The target is a Tol-pal system-associated acyl-CoA thioesterase from Alphaproteobacteria, and the sequence shown may be one domain of it. Its site is a surface of strands and adjoining loops, where nonpolar side chains lie among arginines and glutamates. The binder is a nanobody, with residues numbered sequentially along each chain rather than by an antibody scheme. Every structure, and every gain, loss or tie, is a computational estimate rather than a measurement.

Target sequence: MRHLFALRVYYEDTDFGGIVYHANYLKFIERARSEWVRSLGIDQRRMKAETGTVFAVRWMENDFLKPAVFDDELVVETRLDRLEGASLHLHQTVLRGTEALFTARVRLVCLGAAGRPVRLPAGLRAALSHMAVDKPG

Starting nanobody: QVQLVESGGGLVQPGGSLRLSCAASGSISGIVEMGWYRQAPGEQRESVASMLAGDNIEYADSVKGRFTISRDNAKNTVALQMNSLKPEDTAVYYCHALVLRNVRLYDYWGQGTQVTVSS

Structure prediction before any mutation:
Amino acid sequence: MRHLFALRVYYEDTDFGGIVYHANYLKFIERARSEWVRSLGIDQRRMKAETGTVFAVRWMENDFLKPAVFDDELVVETRLDRLEGASLHLHQTVLRGTEALFTARVRLVCLGAAGRPVRLPAGLRAALSHMAVDKPG
Amino acid sequence: QVQLVESGGGLVQPGGSLRLSCAASGSISGIVEMGWYRQAPGEQRESVASMLAGDNIEYADSVKGRFTISRDNAKNTVALQMNSLKPEDTAVYYCHALVLRNVRLYDYWGQGTQVTVSS
């Protein structure tokens, strides 16, 4: 299962050369992950308030394939690759039309109030279990 | 603004094959994904196969290994090769496109084509 998040490139996203500054792709995919989690029924404010639990990026690997420019309309695709006890392994792609501009592999972890890894919330695990059973092709 | 036209449906015996085709026309520049859904009587419409950005292909578990999606970007067509058909594959098959316009994603659907797998 995949989630799609649409966005537009603004001047603030670009550098002097007129292309998206490479670090800003991380902001694009962060917004996509936030909306993906929301679509699964997880309210992150409530999660933190009720259990002290938050998501954090533990690890990320990126490929910068082609530049985006001002006024481009982009889609961020988010896919779940693997579900573990305290972590999610995601693959995210930034697309212009059918053209991939940037890809990332992301390890997302749940941290408890003490800053240590904790198990994923039960509601999230239930929603994701249907996705994690579908192995890549 | 986007029109999708399916073809290739029909009646086939179990174990047979069919190839569905879908042509997209109109304001097609924003298409980001094309694919196939199906709906059996009394059931909800379900995804069968989708293709996003080249190698990003997804299949329903029930059709993996039997169905193959392909896309011709030059012609804006998507095809579904259906092999080893079973009675449970009987449904109306719909072409689907996701179109990005003004930072919004819109769904477009074809009229559907009937696939019937029966002795």

At the outset, the binder's CDR3 loop lies over target residues Leu4, Ala6 to Arg8, and Glu73 to Val75. CDR2 meets the target's Met1, Glu77, Arg79, Leu95 and Thr98, while CDR1 reaches its Arg2 and Gly97. Each design makes replacements in the incumbent, the best binder so far, and is compared with it.

## Design 1: positions 30, 56 and 57

The replacements are glycine 30 to asparagine in CDR1, and asparagine 56 to arginine and isoleucine 57 to leucine in CDR2. Asn56 hydrogen-bonds to the target's Glu77 and Arg79 and packs on the latter; the other two make no lasting contact. The predicted effect on binding is an improvement, and all three are carried forward.

Arg56 forms a salt bridge with the target's Glu77 and still rests against Arg79, despite their like charges. Asn30 grazes the target's Glu73, Leu57 stays free, and the binder's Val32 and Leu52 lose packing. The salt bridge is a plausible source of the gain, though it is not tested alone.

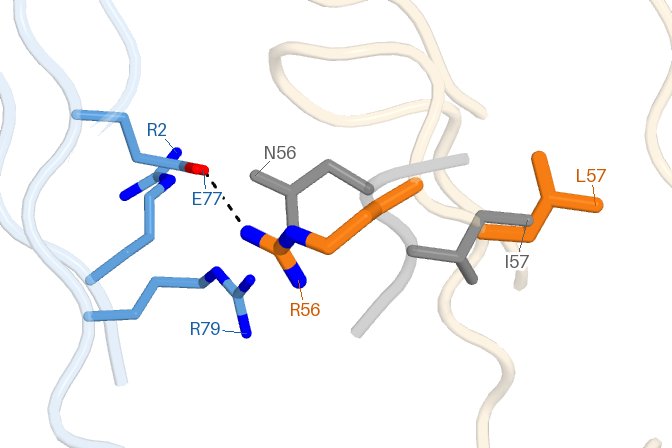
Asparagine 56 to arginine and isoleucine 57 to leucine, with old side chains gray, new ones orange, and the target's Arg2, Glu77 and Arg79 blue. In every panel, a dashed line is a polar contact in that particular model; only those that persist from model to model count as bonds in the text.

## Design 2: positions 32, 100 and 104

This design changes valine 32 to tyrosine, leucine 100 to serine and arginine 104 to glycine. Val32 brushes the target's Val75, Gly97 and Thr98, Leu100 packs on its Glu73, Leu74 and Val75, and Arg104 has no stable partner. The binder's modelled hold on the target is much weaker.

No reliable arrangement of the complex emerges. Small, polar serine may give up useful nonpolar packing, but the other replacements could also be responsible.

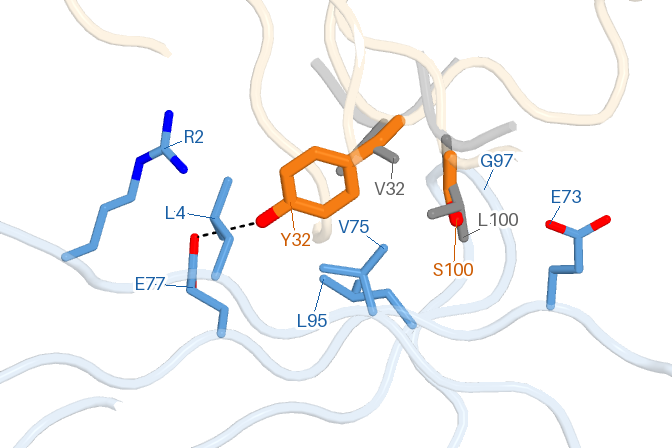
Valine 32 to tyrosine and leucine 100 to serine, near target residues including Glu73, Val75 and Gly97.

## Design 3: positions 32, 56 and 98

Next come valine 32 to glycine, arginine 56 to threonine and leucine 98 to tyrosine. Arg56 pairs with the target's Glu77, while Val32 lightly touches the surface around its Val75, and Leu98, in CDR3, skims its Arg2 and Leu4. The takeaway is that predicted binding deteriorates sharply.

The binder cannot be placed with confidence. Threonine cannot supply the salt bridge, which may matter, as may the size changes at 32 and 98.

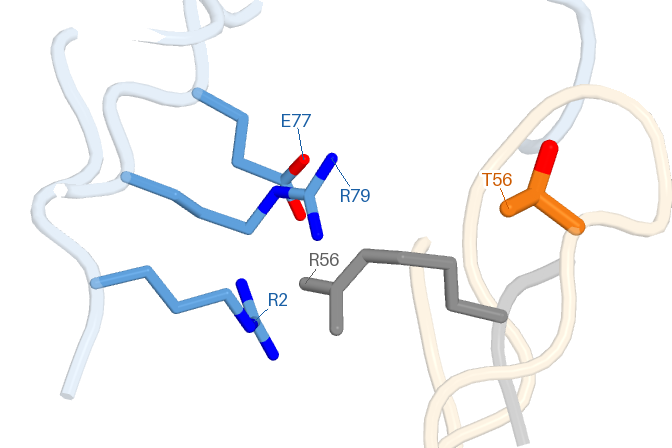
Arginine 56 to threonine, beside the target's Arg2, Glu77 and Arg79.

## Design 4: positions 31, 98 and 105

Here the replacements are isoleucine 31 to proline, leucine 98 to alanine and leucine 105 to tryptophan. Ile31 grazes the target's Gly97 and Thr98, Leu98 skims its Arg2 and Leu4, and Leu105 packs on that same Leu4. The bottom line is far poorer computed binding.

There is no dependable pose to inspect. Proline could distort CDR1, or tryptophan could overfill the space beside the target's Leu4.

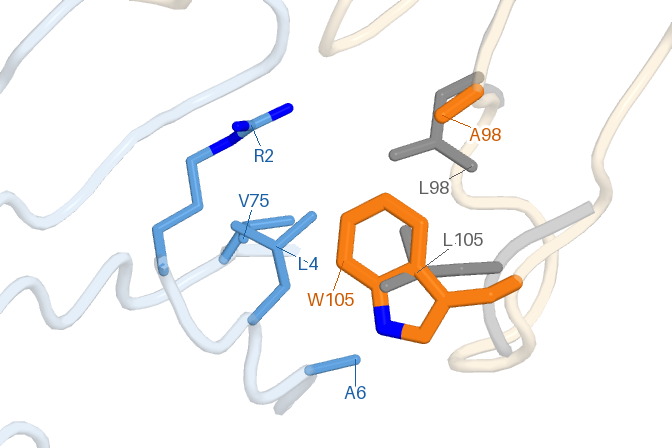
Leucine 105 to tryptophan and leucine 98 to alanine, with the target's Arg2, Leu4, Ala6 and Val75.

## Design 5: positions 30 and 32

Within CDR1, this design changes asparagine 30 to lysine and valine 32 to tyrosine. The old residues lightly touch the target, Asn30 at Glu73 and Val32 at Val75, Gly97 and Thr98. Judged against the incumbent, the predicted effect on binding is a reduction.

Lys30 finds no steady partner. Tyr32 packs on the target's Val75 and Gly97 and hydrogen-bonds to the Gly97 backbone, but the binder shifts. It gains contacts elsewhere while losing packing on the target's Glu73 from Leu100, and on its Arg79 and Leu95. The ring may fit only by displacing the rest of the interface.

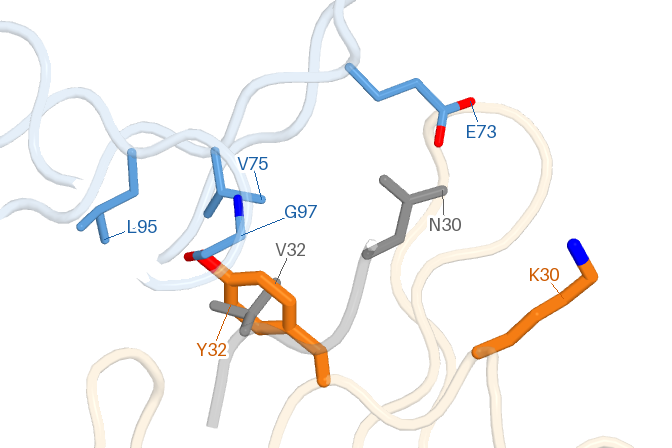
Valine 32 to tyrosine and asparagine 30 to lysine, with the target's Glu73, Val75, Leu95 and Gly97.

## Design 6: positions 52, 100 and 103

The replacements are leucine 52 to isoleucine, leucine 100 to aspartate and valine 103 to leucine. Leu52 brushes the target's Arg2, and Leu100 covers its Glu73 to Val75. Val103 packs on the target's Ala6, Leu7 and Arg8, with a backbone hydrogen bond to Glu73. This variant's hold on the target is predicted to be far weaker.

Its placement is uncertain. Aspartate would bring negative charge to a partly nonpolar patch beside the target's Glu73, a likely but unproven liability.

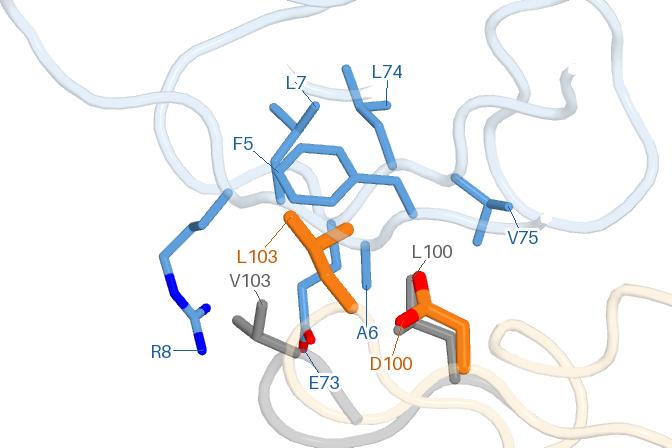
Valine 103 to leucine and leucine 100 to aspartate, laid onto the earlier design's pose near the target's Ala6 to Arg8 and Glu73 to Val75.

## Design 7: positions 29 and 32

This design changes serine 29 to tyrosine and valine 32 to glutamine. Ser29 makes no lasting contact, and Val32 grazes the target's Val75, Gly97 and Thr98. Predicted binding holds about steady, and the incumbent stays.

Tyr29 remains unengaged. Gln32 packs on the target's Val75 and Gly97, and the binder's Ala53 settles against the target's Thr98. A flexible side chain apparently fits at 32, without an evident benefit from the added contact.

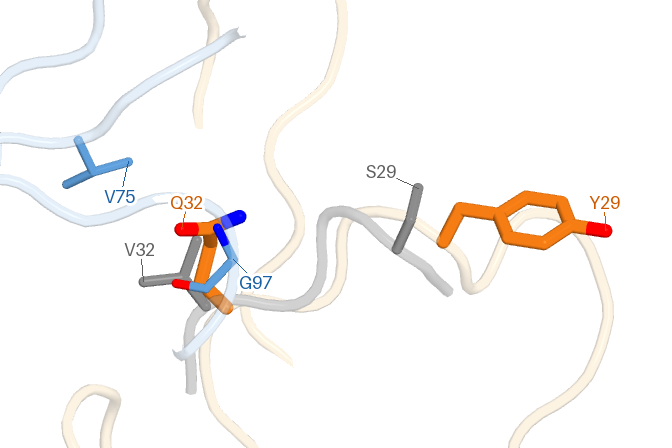
Valine 32 to glutamine and serine 29 to tyrosine, with the target's Val75 and Gly97.

## Design 8: positions 31, 32 and 56

The replacements are isoleucine 31 to tyrosine, valine 32 to leucine and arginine 56 to tryptophan. Ile31 and Val32 skim the target around Gly97 and Thr98, while Arg56 bridges to its Glu77. The bottom line is much poorer modelled binding.

No convincing complex results. The salt bridge is again removed, but added bulk in CDR1 is another possible cause.

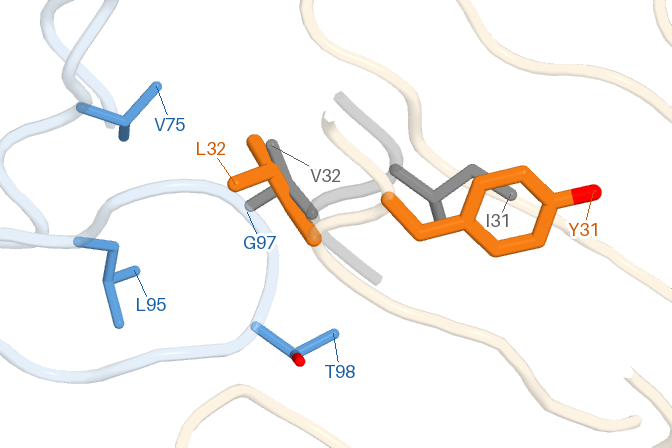
Valine 32 to leucine and isoleucine 31 to tyrosine, with the target's Val75, Leu95, Gly97 and Thr98.

## Design 9: positions 33, 55 and 104

Next are glutamate 33 to tyrosine, aspartate 55 to glutamate and arginine 104 to tyrosine. Glu33 forms a salt bridge with the target's Arg2 while lying near its like-charged Glu77. Asp55 brushes the target's Thr98, and Arg104 is unengaged. The computed effect on binding is a large reduction.

The pose is too uncertain to reveal why. Tyrosine at 33 both removes a charge pair and adds a ring, and either could contribute.

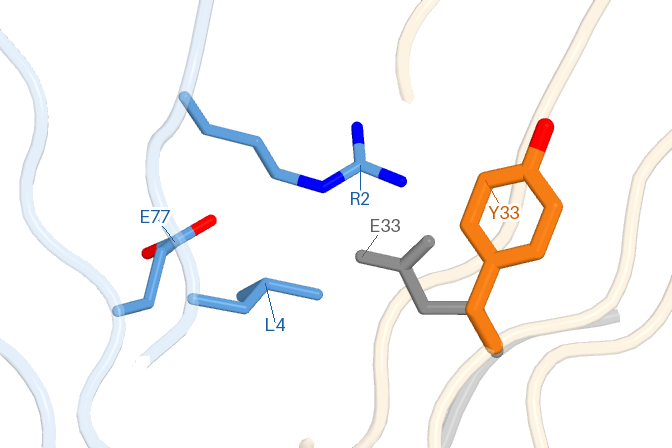
Glutamate 33 to tyrosine, among the target's Arg2, Leu4 and Glu77.

## Design 10: positions 29, 33 and 54

This design changes serine 29 to threonine, glutamate 33 to isoleucine and glycine 54 to leucine. Ser29 is free, Glu33 pairs with the target's Arg2, and Gly54 grazes its Leu95 and Thr98. The predicted hold on the target is essentially unchanged, so the incumbent remains.

Thr29 stays free, Ile33 packs on the target's Arg2 and Leu4, and Leu54 on its Thr98. The binder's Ser50 hydrogen-bonds to that Arg2 and its Leu52 regains packing, though its Arg56 stops packing on the target's Arg79. The salt bridge at 33 thus seems dispensable when other contacts compensate.

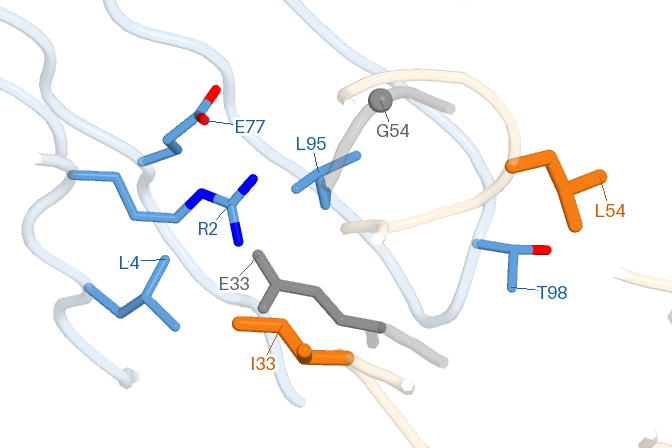
Glutamate 33 to isoleucine and glycine 54 to leucine, near the target's Arg2, Leu4 and Thr98.

## Design 11: positions 100 and 103

In CDR3, the replacements are leucine 100 to proline and valine 103 to glutamate. Leu100 packs on the target's Glu73 to Val75; Val103 packs on its Ala6 to Arg8 and makes a backbone hydrogen bond to Glu73. The takeaway is that predicted binding improves, and this becomes the incumbent.

Pro100 keeps only the packing on the target's Val75. Glu103 lies against the target's Leu7 and Arg8, without the backbone bond. The binder's Leu105 gains the target's Ala6, while its Ala53 loses Leu95. Proline may stiffen the loop, and glutamate may suit the positive charge of Arg8, although no salt bridge appears.

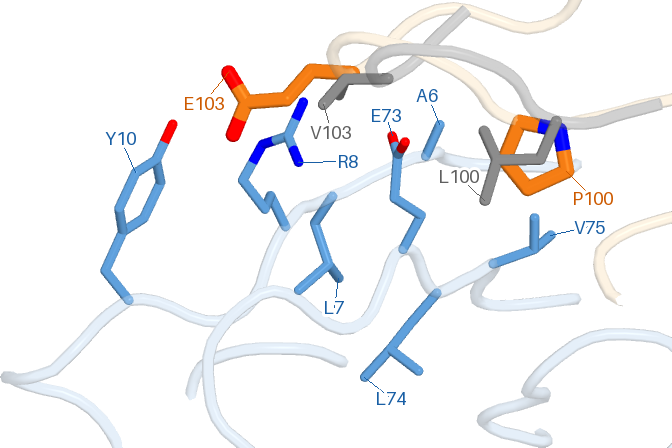
Valine 103 to glutamate and leucine 100 to proline, near the target's Leu7, Arg8 and Val75.

## Design 12: positions 31 and 103

This design changes isoleucine 31 to valine and glutamate 103 to leucine. Ile31 grazes the target's Gly97 and Thr98, and Glu103 packs on its Leu7 and Arg8. The bottom line is far poorer predicted binding.

Both new residues keep those contacts, but the binder's Asn102 loses a hydrogen bond that it makes to the target's Arg8 in the incumbent. Glutamate may help position that arginine in a way that packing alone cannot, though a cost from Val31 is not excluded.

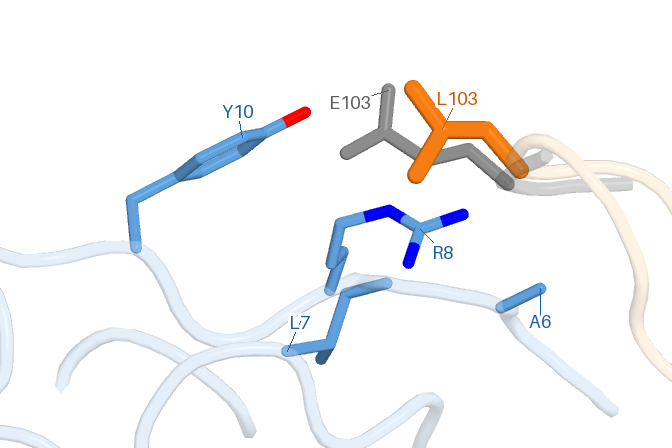
Glutamate 103 to leucine, beside the target's Ala6, Leu7, Arg8 and Tyr10.

## Design 13: positions 57 and 101

The replacements are leucine 57 to threonine and arginine 101 to tyrosine. Leu57 has no steady partner, and Arg101 brushes the target's Glu73. The modelled effect on binding is an improvement, and both are carried forward.

Thr57 is unengaged, and Tyr101 only grazes the target's Arg8 and Glu73. Other binder residues gain packing: Pro100 on the target's Glu73, Asn102 on its Arg8, and Ala53 on its Leu95 in place of Glu77. The benefit is probably indirect, perhaps from a better-seated CDR3.

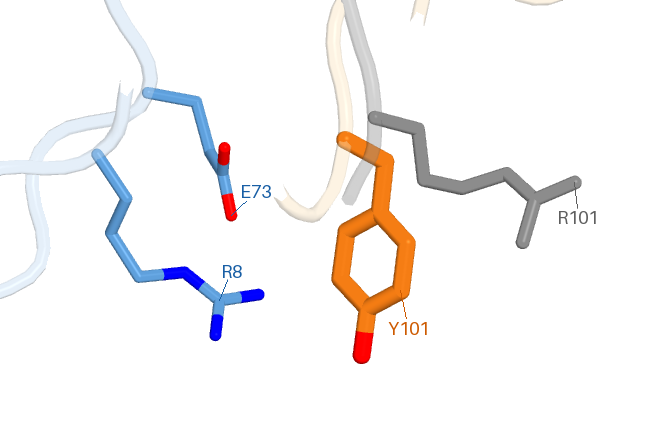
Arginine 101 to tyrosine, with the target's Arg8 and Glu73.

## Design 14: positions 103 and 104

Here the changes are glutamate 103 to lysine and arginine 104 to isoleucine. Glu103 now packs on the target's Leu7, and Arg104 skims its Ala6. The binder's computed hold on the target is much weaker.

Lys103 rests on the target's Tyr10 instead, and Ile104 still skims Ala6. Despite new CDR2 contacts, the binder's Asn102 loses both its hydrogen bond and its packing with the target's Arg8. A positive charge near that arginine plausibly unsettles the loop.

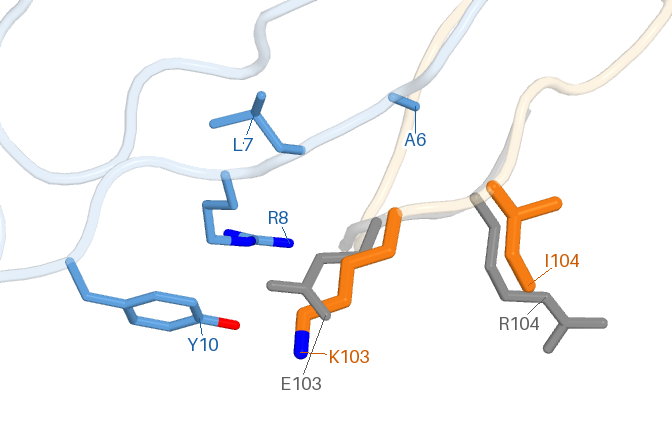
Glutamate 103 to lysine and arginine 104 to isoleucine, with the target's Ala6, Leu7, Arg8 and Tyr10.

## Design 15: positions 30 and 103

Two starting residues return: asparagine 30 to glycine and glutamate 103 to valine. Asn30 lightly touches the target's Glu73, Arg96 and Gly97, and Glu103 packs on its Leu7. Predicted binding deteriorates.

Gly30 grazes only the target's Gly97, and Val103 keeps the Leu7 contact. The binder's Pro100 no longer packs on the target's Glu73, nor its Asn102 on Arg8. This again suggests that glutamate supports its neighbours, though losing Asn30 may contribute.

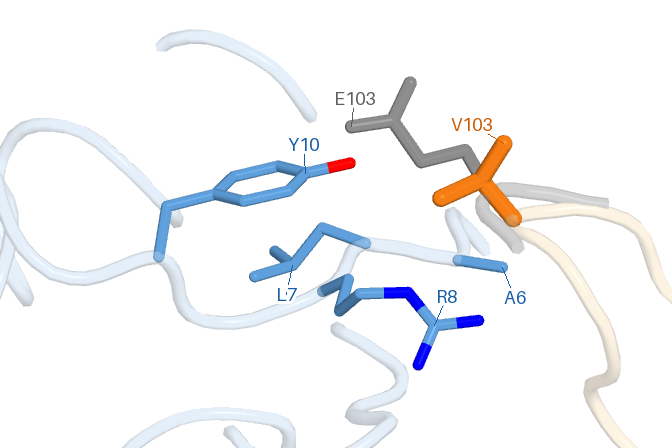
Glutamate 103 to valine, beside the target's Ala6, Leu7, Arg8 and Tyr10.

## What the target asks of a binder

Design 13 is the overall best, with a confidently modelled interface and far better predicted binding than the start. It carries Asn30, Arg56, Thr57, Pro100, Tyr101 and Glu103.

Final nanobody: QVQLVESGGGLVQPGGSLRLSCAASGSISNIVEMGWYRQAPGEQRESVASMLAGDRTEYADSVKGRFTISRDNAKNTVALQMNSLKPEDTAVYYCHALVPYNERLYDYWGQGTQVTVSS

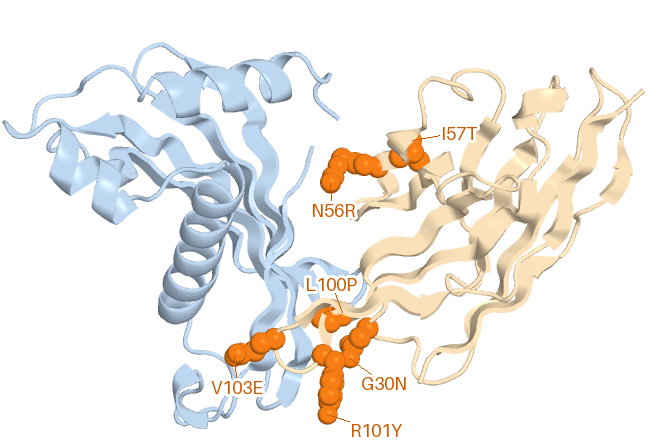
The final complex, with the target pale blue, the binder pale orange, and side chains that differ from the start as orange spheres.

Because replacements come in groups, each preference is an inference. In CDR3, the predictions favor a nonpolar residue at 100, here proline, against the target's Glu73 and Val75, and leucine at 105 over its Leu4 and Ala6. They favor keeping Asn102, which hydrogen-bonds to the target's Arg8 and, through a backbone bond, to Glu73. Tyr101 and Glu103 flank it, and every design that gives up this glutamate fares worse and loses some contact between Asn102 and that arginine.

In the other loops, the predictions favor arginine at 56 opposite the target's Glu77, with Ala53 resting on its Leu95. Position 32, beside the target's Val75, accepts valine or glutamine. Position 33, facing the target's Arg2, accepts glutamate, or isoleucine with compensating contacts.

The choices to avoid, as far as these predictions go, are serine or aspartate at 100, leucine or lysine at 103, threonine or tryptophan at 56, and large rings at 32, 33 or 105. Added contact at one position seems worth little if it unseats CDR3 from the target's Arg8, Glu73 and Val75.